Mutations in a minibinder against the Phifelvirus FL3 terminase small subunit

The starting design was a 77-residue minibinder that laid two helices against a largely helical site on the terminase small subunit of Phifelvirus FL3.

Target: MAEIISDGEMATSYSRFAFGDKVLIESTNSQISNIKQVHQTKNENLIKYNDFAQRVMYSSNKLLLYFTDEEKYSRLINLINQLQVSLVEISDYSRINIEPFKEKEYYENIVQTEHELSEKISNILVDLRKETTVYLQGKWKIIDSVK

Starting design: MDKKDEKLLAALSIMKKNLEDYLKDKDKNTSSKEYKRQFKWYLEALEDIYENYPNEEVKKLAEELIKEFREVLKKLE

Structure prediction before any mutation:
């Protein structure tokens, strides 16, 4: 669980960076003098995002296979499912075509939508941390760890 | 307002939003090296915009952001 939360936080950071770079390129119509480096930074941030997002999907799918009592773990399962759906949503949004020569409000709305998606993921990760902590402290694992 | 100026103000707004999100979550986030790298890049872009664009509103906002990013970068080591 700790790795899922950490990898999820890294994915949201790299998504924001890559998306911000993409919007910057399109909104300036490539008029920044170091545009080649901006494109390279965007590509590096996308690769990092994909890496951490795939790690989350892999780890969370393995974890779901071990939850055989769906009623007992329903809160954790629901949060993991929400995380997976939200990672797909932000990945799909990162592929939208951003038009050049639009009004400031167009670009601001696009950025705001990405930030809402990434904040949704951050909130799910906070809830996962809380639920995992409550489970470990209030259940057999706390009793076992005292031993 | 010229469409070029609107696009630059939007770009500056994006950089500002990313800075605000970092400051909001900095104690929770362990990726300080990645923010340092990204914000150095934003600072270079801001300096380029400040030097090369005559619009006073763009220059004023770019100058304000340059100061903010320099302060944050000092803290990021």
């Amino acid at each position: 669980m700790a790795e899922i939360i950490s990898d999820g936080e890294m994915a949201t950071s790299y998504s924001r960076f890559a998306f911000g770079d993409k919007v910057l390129i399109e909104s300036t119509n490539s008029q920044i003098s170091n545009i080649k480096q901006v494109h390279q930074t965007k590509n590096e941030n996308l690769i990092k995002y994909n890496d951490f997002a795939q790690r989350v999907m892999y780890s969370s799918n393995k974890l779901l296979l071990y939850f055989t009592d769906e009623e007992k773990y329903s809160r954790l399962i629901n949060l993991i499912n929400q995380l997976q759906v939200s990672l797909v949503e932000i990945s799909d949004y990162s592929r939208i075509n951003i038009e050049p020569f639009k009004e400031k409000e167009y670009y601001e709305n696009i950025v705001q939508t990405e930030h809402e998606l990434s904040e949704k993921i951050s909130n799910i990760l906070v809830d996962l941390r809380k639920e995992t902590t409550v489970y470990l402290q209030g259940k057999w694992k706390i009793i076992d760890s005292v031993k | 307002m010229d469409k070029k100026d609107e696009k630059l103000l939007a770009a500056l707004s994006i950089m500002k939003k990313n800075l605000e999100d970092y400051l909001k979550d900095k104690d929770k986030n362990t990726s300080s090296k990645e923010y340092k790298r990204q914000f150095k890049w934003y600072l270079e872009a801001l300096e380029d915009i400040y030097e090369n664009y005559p619009n006073e509103e763009v220059k004023k906002l770019a100058e304000e952001l340059i100061k903010e990013f320099r302060e944050v970068l000092k803290k990021l080591e």

On the binder's first helix, A10, I14 and M15 met a hydrophobic surface formed by target V23, L24, Y107 and V111, flanked by salt bridges from binder K3 to target E103 and binder D21 to target R16. On the second helix, Y35 and Q38 lay against target F17, and W41 against target Q37 and V38.

All structures and binding effects described here were predicted, not measured. Each candidate was made from, and compared with, the best design up to that point, called the parent. Mutations always refer to the binder.

(1) R37E was predicted to impair binding, and the starting design remained the parent. On the second helix, R37 had formed a salt bridge with target E44 and a hydrogen bond with target N45. The candidate could not be placed reliably, but a glutamate facing E44 would be expected to turn attraction into repulsion.

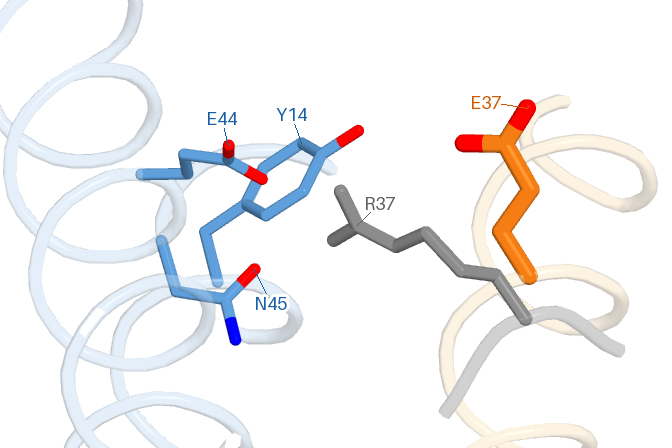
R37E near target Y14, E44 and N45, with the old side chain in gray, the new one in orange and target residues in blue. These views use one predicted model apiece and draw its polar contacts as dashes; the text goes by what most predictions agree on, which may be fewer bonds.

(2) In terms of predicted binding, K4L/Q38M was a step backward and was dropped. K4 had only grazed target Q31, whereas Q38 had rested against target F17 and hydrogen-bonded to target D21 and N45. Methionine cannot replace that amide chemistry, which is a plausible cause, although the candidate's placement was uncertain and neither mutation was tested alone.

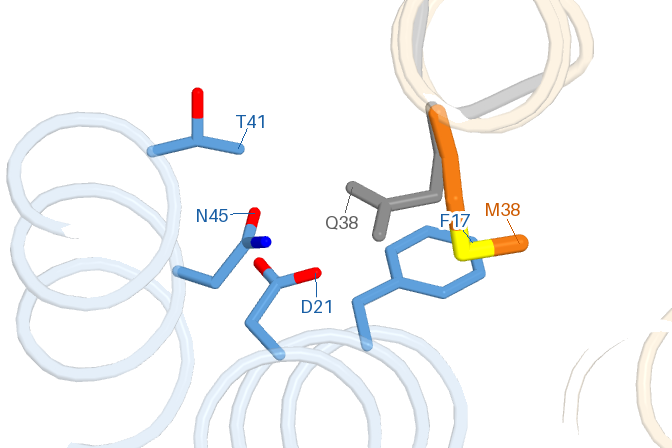
Q38M, with the candidate laid onto the parent's pose, near target F17, D21, T41 and N45.

(3) In the modelled complex, E6Y/A45S bound far more favorably and became the parent. On the first helix, E6 had hardly reached target E103 and K104; tyrosine lay against both and against target Y107. Position 45, on the second helix, made only light contacts before and after. Binder K7 also gained a salt bridge to target E26 and a hydrogen bond to the I98 backbone, and binder A11 met target L24. Replacing an acid near E103 with an aromatic ring may have helped, but the mutations' contributions were not separated.

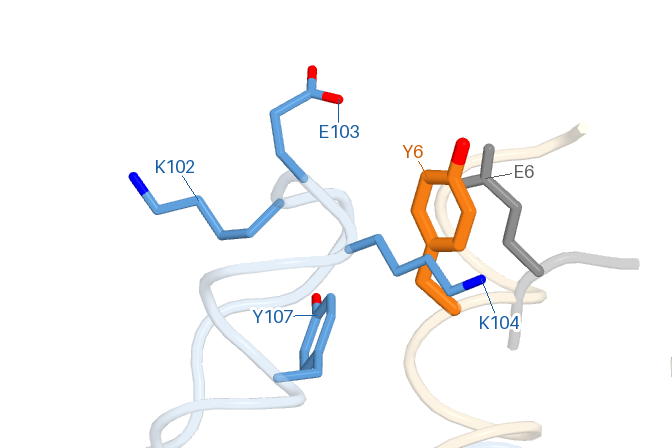
E6Y beside target K102, E103, K104 and Y107.

(4) Y6W seemed to do nothing to predicted binding and was not kept. Tryptophan retained tyrosine's contacts with target K104 and Y107 but left E103, suggesting that either ring could cover this patch.

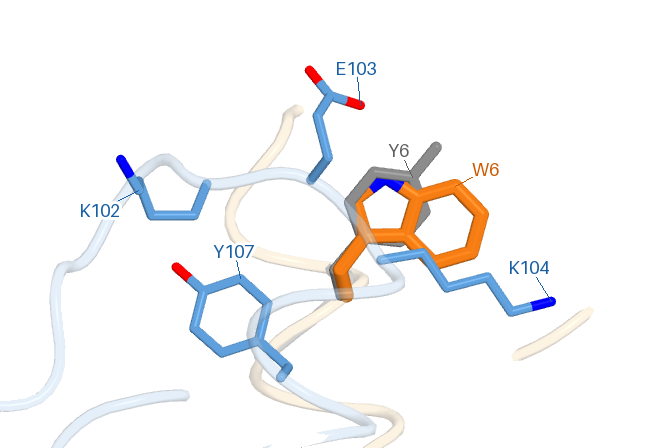
Y6W beside target K102, E103, K104 and Y107.

(5) A10R/Y35S greatly impaired predicted binding and was discarded. A10 had sat in light contact with target V23, Y107 and V111, and Y35 had leaned on target F17. No dependable arrangement emerged for the complex. Arginine may have been too large and polar for the hydrophobic space, serine may have left F17 less covered, or both.

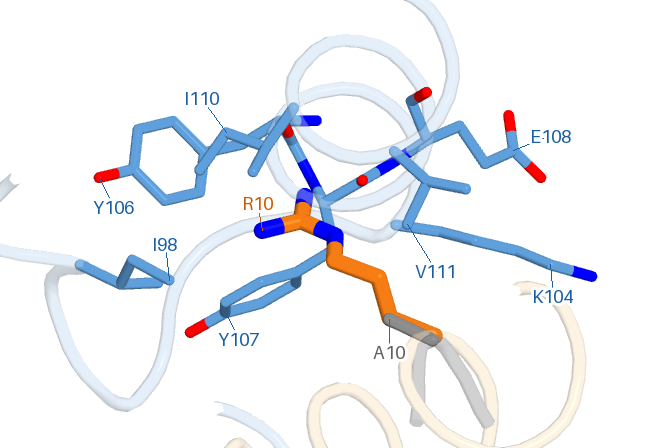
A10R, with the candidate laid onto the parent's pose, among target I98, K104, Y106, Y107, E108, I110 and V111.

(6) Y53I was a computed step backward from the parent and was set aside. Neither residue at this loop position touched the target consistently. Elsewhere, binder I49 reached target T28, while binder A11 and K17 lost contact with target L24 and V111, respectively. The effect may have been indirect; the contacts gave no clear explanation.

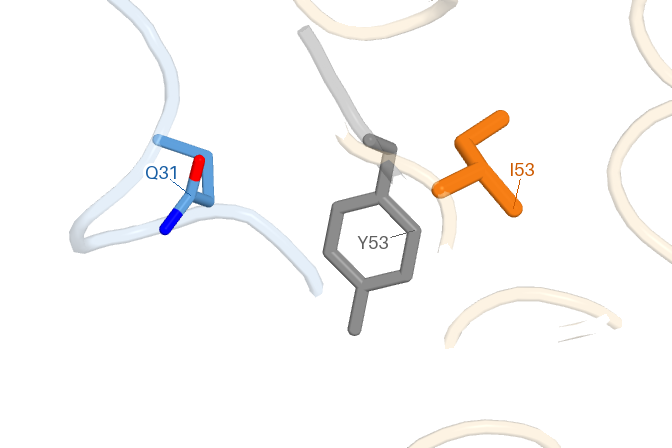
Y53I near target Q31.

(7) In the model, E34R bound more favorably and was carried forward. On the second helix, glutamate had contacted target M10 and Y14. Arginine kept these, extended to target S13 and F17, and hydrogen-bonded to S13, so its length and donor groups probably suited this surface. Binder N18 meanwhile exchanged a hydrogen bond to target R16 for contact with F17.

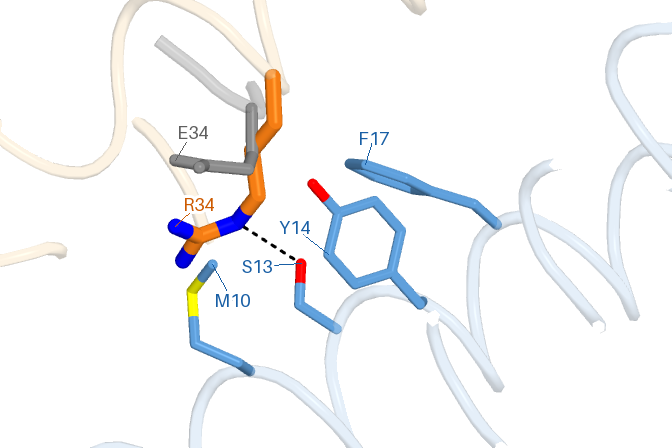
E34R alongside target M10, S13, Y14 and F17.

(8) K7M appeared to leave predicted binding unchanged, and lysine was retained. Methionine lay along the same target residues, E26, S27, I98 and Y107, without the salt bridge to E26 or the hydrogen bond to the I98 backbone. A long side chain apparently sufficed here without a charge.

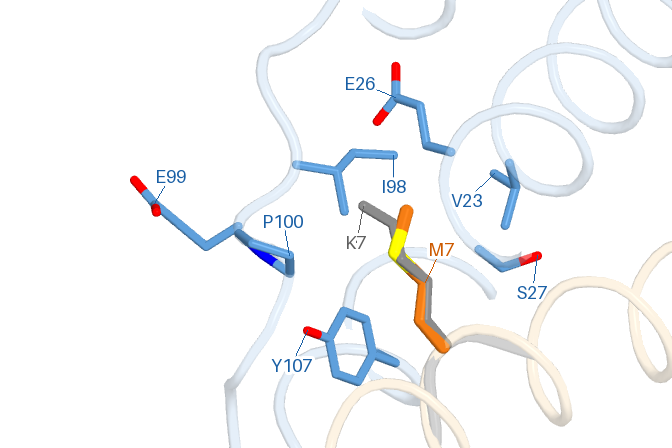
K7M among target V23, E26, S27, I98, E99, P100 and Y107.

(9) D25N did not move predicted binding and was not adopted. This loop position had no persistent target contact as either acid or amide. Binder D21 came close to the similarly charged target E119, with no evident net cost.

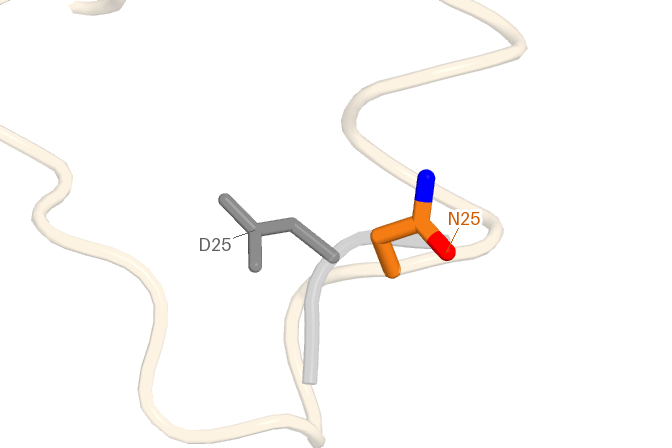
D25N, with no target residue close enough to be drawn.

(10) For predicted binding, K3L was neither a gain nor a loss, and the parent stood. Near the start of the first helix, K3 had contacted target F101 and formed a salt bridge with target E103; leucine touched both without the charge. Binder D48 also lost a hydrogen bond to target S33. Nonpolar contact may have offset these losses.

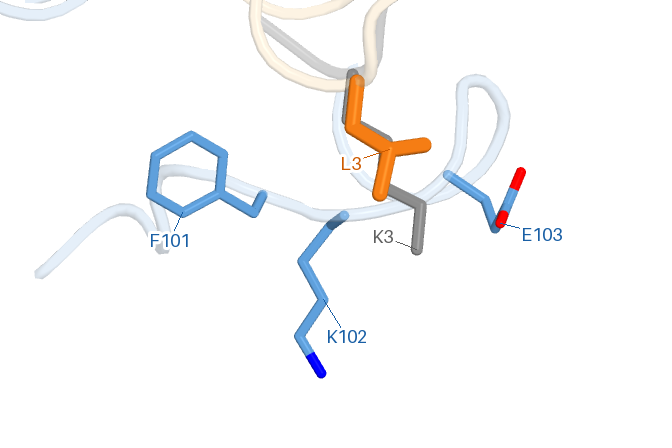
K3L beside target F101, K102 and E103.

(11) In the computed complex, K7T bound less favorably and was dropped. Threonine still touched target E26, S27 and Y107, but lost the salt bridge and all contact with I98. Because uncharged methionine had been tolerated, the likelier cause was threonine's short, β-branched side chain, which covers less surface and suits helices poorly.

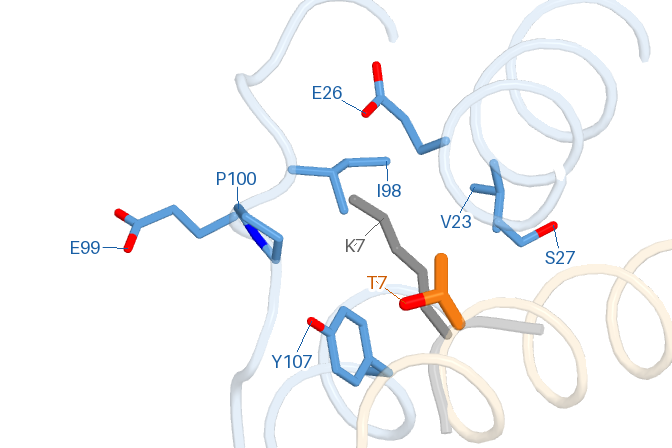
K7T among target V23, E26, S27, I98, E99, P100 and Y107.

(12) Y42W seemed to help predicted binding, and this candidate became the parent. On the second helix, tyrosine had only brushed target F17 and D21. Tryptophan settled against target F17 and G20 and hydrogen-bonded to target D21. The larger ring probably filled the space over the glycine while offering its NH to the acid, outweighing the loss of a hydrogen bond between binder D48 and target S33.

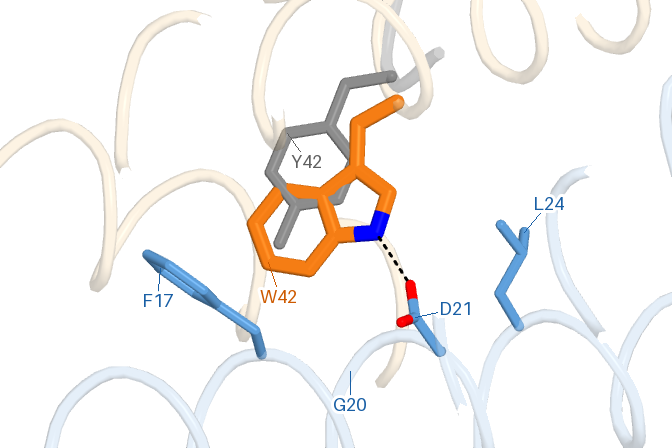
Y42W near target F17, G20, D21 and L24.

(13) K7M/K17N left predicted binding about the same and was not kept. Methionine again preserved the packing of K7 without its polar bonds. Further along the first helix, K17 had touched target V111 and H115, whereas the shorter asparagine reached only H115. Binder D21 gained a hydrogen bond to H115, binder N18 shifted from target F17 to R16, and binder D48 left target I32; these changes may have roughly balanced.

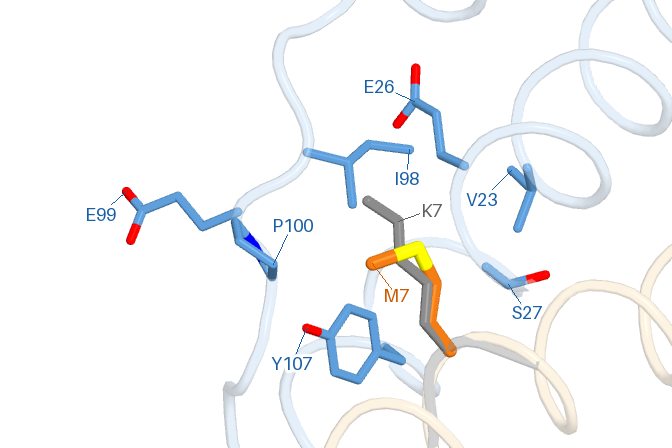
K7M, from the K7M/K17N candidate, among target V23, E26, S27, I98, E99, P100 and Y107.

(14) In predicted binding, I14M/Q38S fell behind the parent and was discarded. I14 had nestled among target F19, G20, V23 and V111; methionine lost G20 and V23 and reached E114. Serine kept the contacts of Q38 with target F17 and N45, but not its hydrogen bond to target D21. Either loss could have been responsible, and new hydrogen bonds from binder W41 and D48 to target T41 and S33 evidently did not compensate.

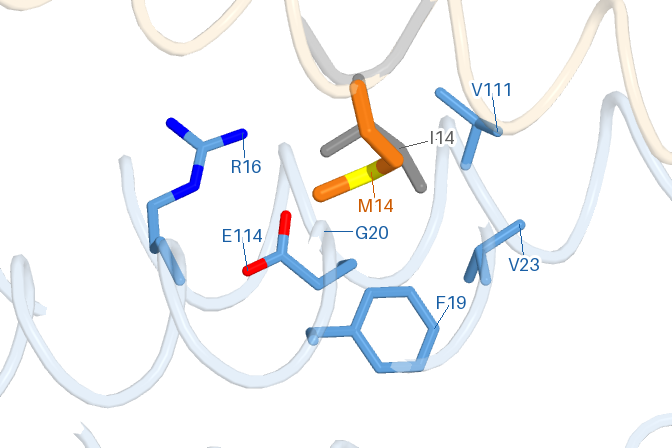
I14M among target R16, F19, G20, V23, V111 and E114.

(15) In the model, K7L/R37Y bound about as favorably as the parent, which was retained. Leucine touched target E26, S27 and Y107 but, like threonine, lost the salt bridge and I98, so those losses need not be costly in themselves. Tyrosine replaced the R37 salt bridge to target E44 with a hydrogen bond and removed a positive charge near target K48. Opposing effects of the two mutations could not be excluded.

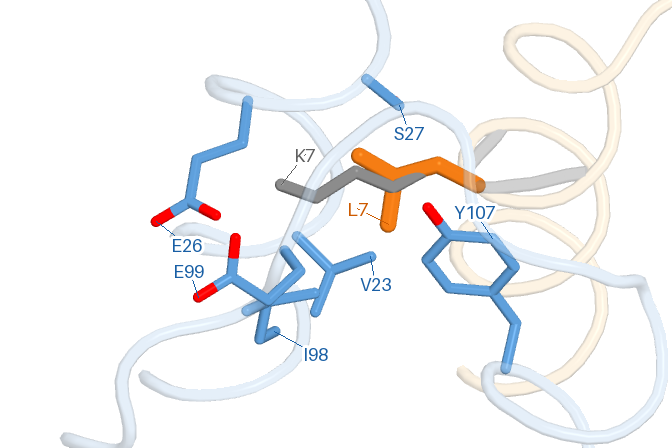
K7L among target V23, E26, S27, I98, E99 and Y107.

(16) E44V appeared to make no difference to predicted binding and was not adopted. On the binder's second helix, glutamate had skimmed target N34, and valine made firmer contact with it. Binder I49 also met target T28, and binder E57 formed a salt bridge with target K104. The contacts did not explain why these additions brought no gain.

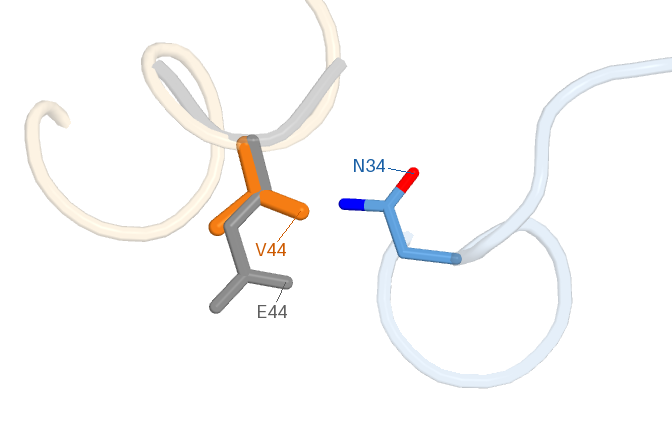
E44V next to target N34.

The best design overall was candidate 12, carrying E6Y/E34R/Y42W/A45S. It had a confidently modelled interface and was predicted to bind far better than the starting design.

Final design: MDKKDYKLLAALSIMKKNLEDYLKDKDKNTSSKRYKRQFKWWLESLEDIYENYPNEEVKKLAEELIKEFREVLKKLE

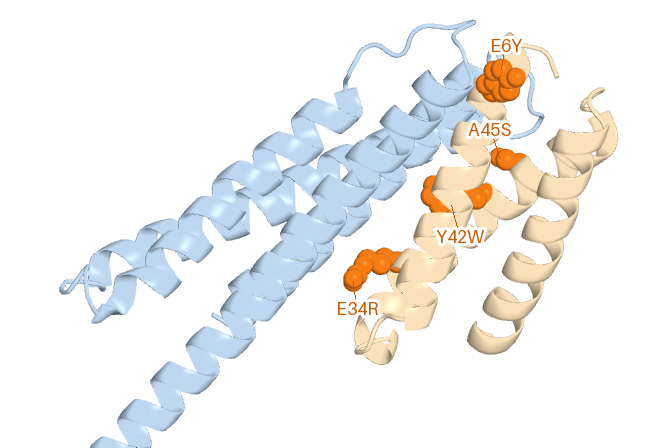
The final complex, with the target in pale blue, the binder in pale orange and side chains that differ from the start as orange spheres.

Against this target, the predictions favored large side chains around target F17: arginine at binder position 34, reaching along M10, S13 and Y14, and tryptophan at 42, covering G20 and bonding to target D21. Each improved predicted binding as a single mutation. On the first helix, they favored an aromatic ring at position 6 against target K104 and Y107, although tyrosine arrived together with S45. Position 7 accepted lysine or methionine, and position 37 suited a hydrogen-bond donor facing target E44.

Paired mutations, which were less conclusive, supported keeping a small A10 and a hydrophobic I14 against target V23 and V111, an aromatic Y35 against F17, and the Q38 amide between target D21 and N45. The predictions argued against an acid at position 37, threonine at 7 and isoleucine at loop position 53, while the salt bridges made by binder K3 and K7 appeared individually dispensable.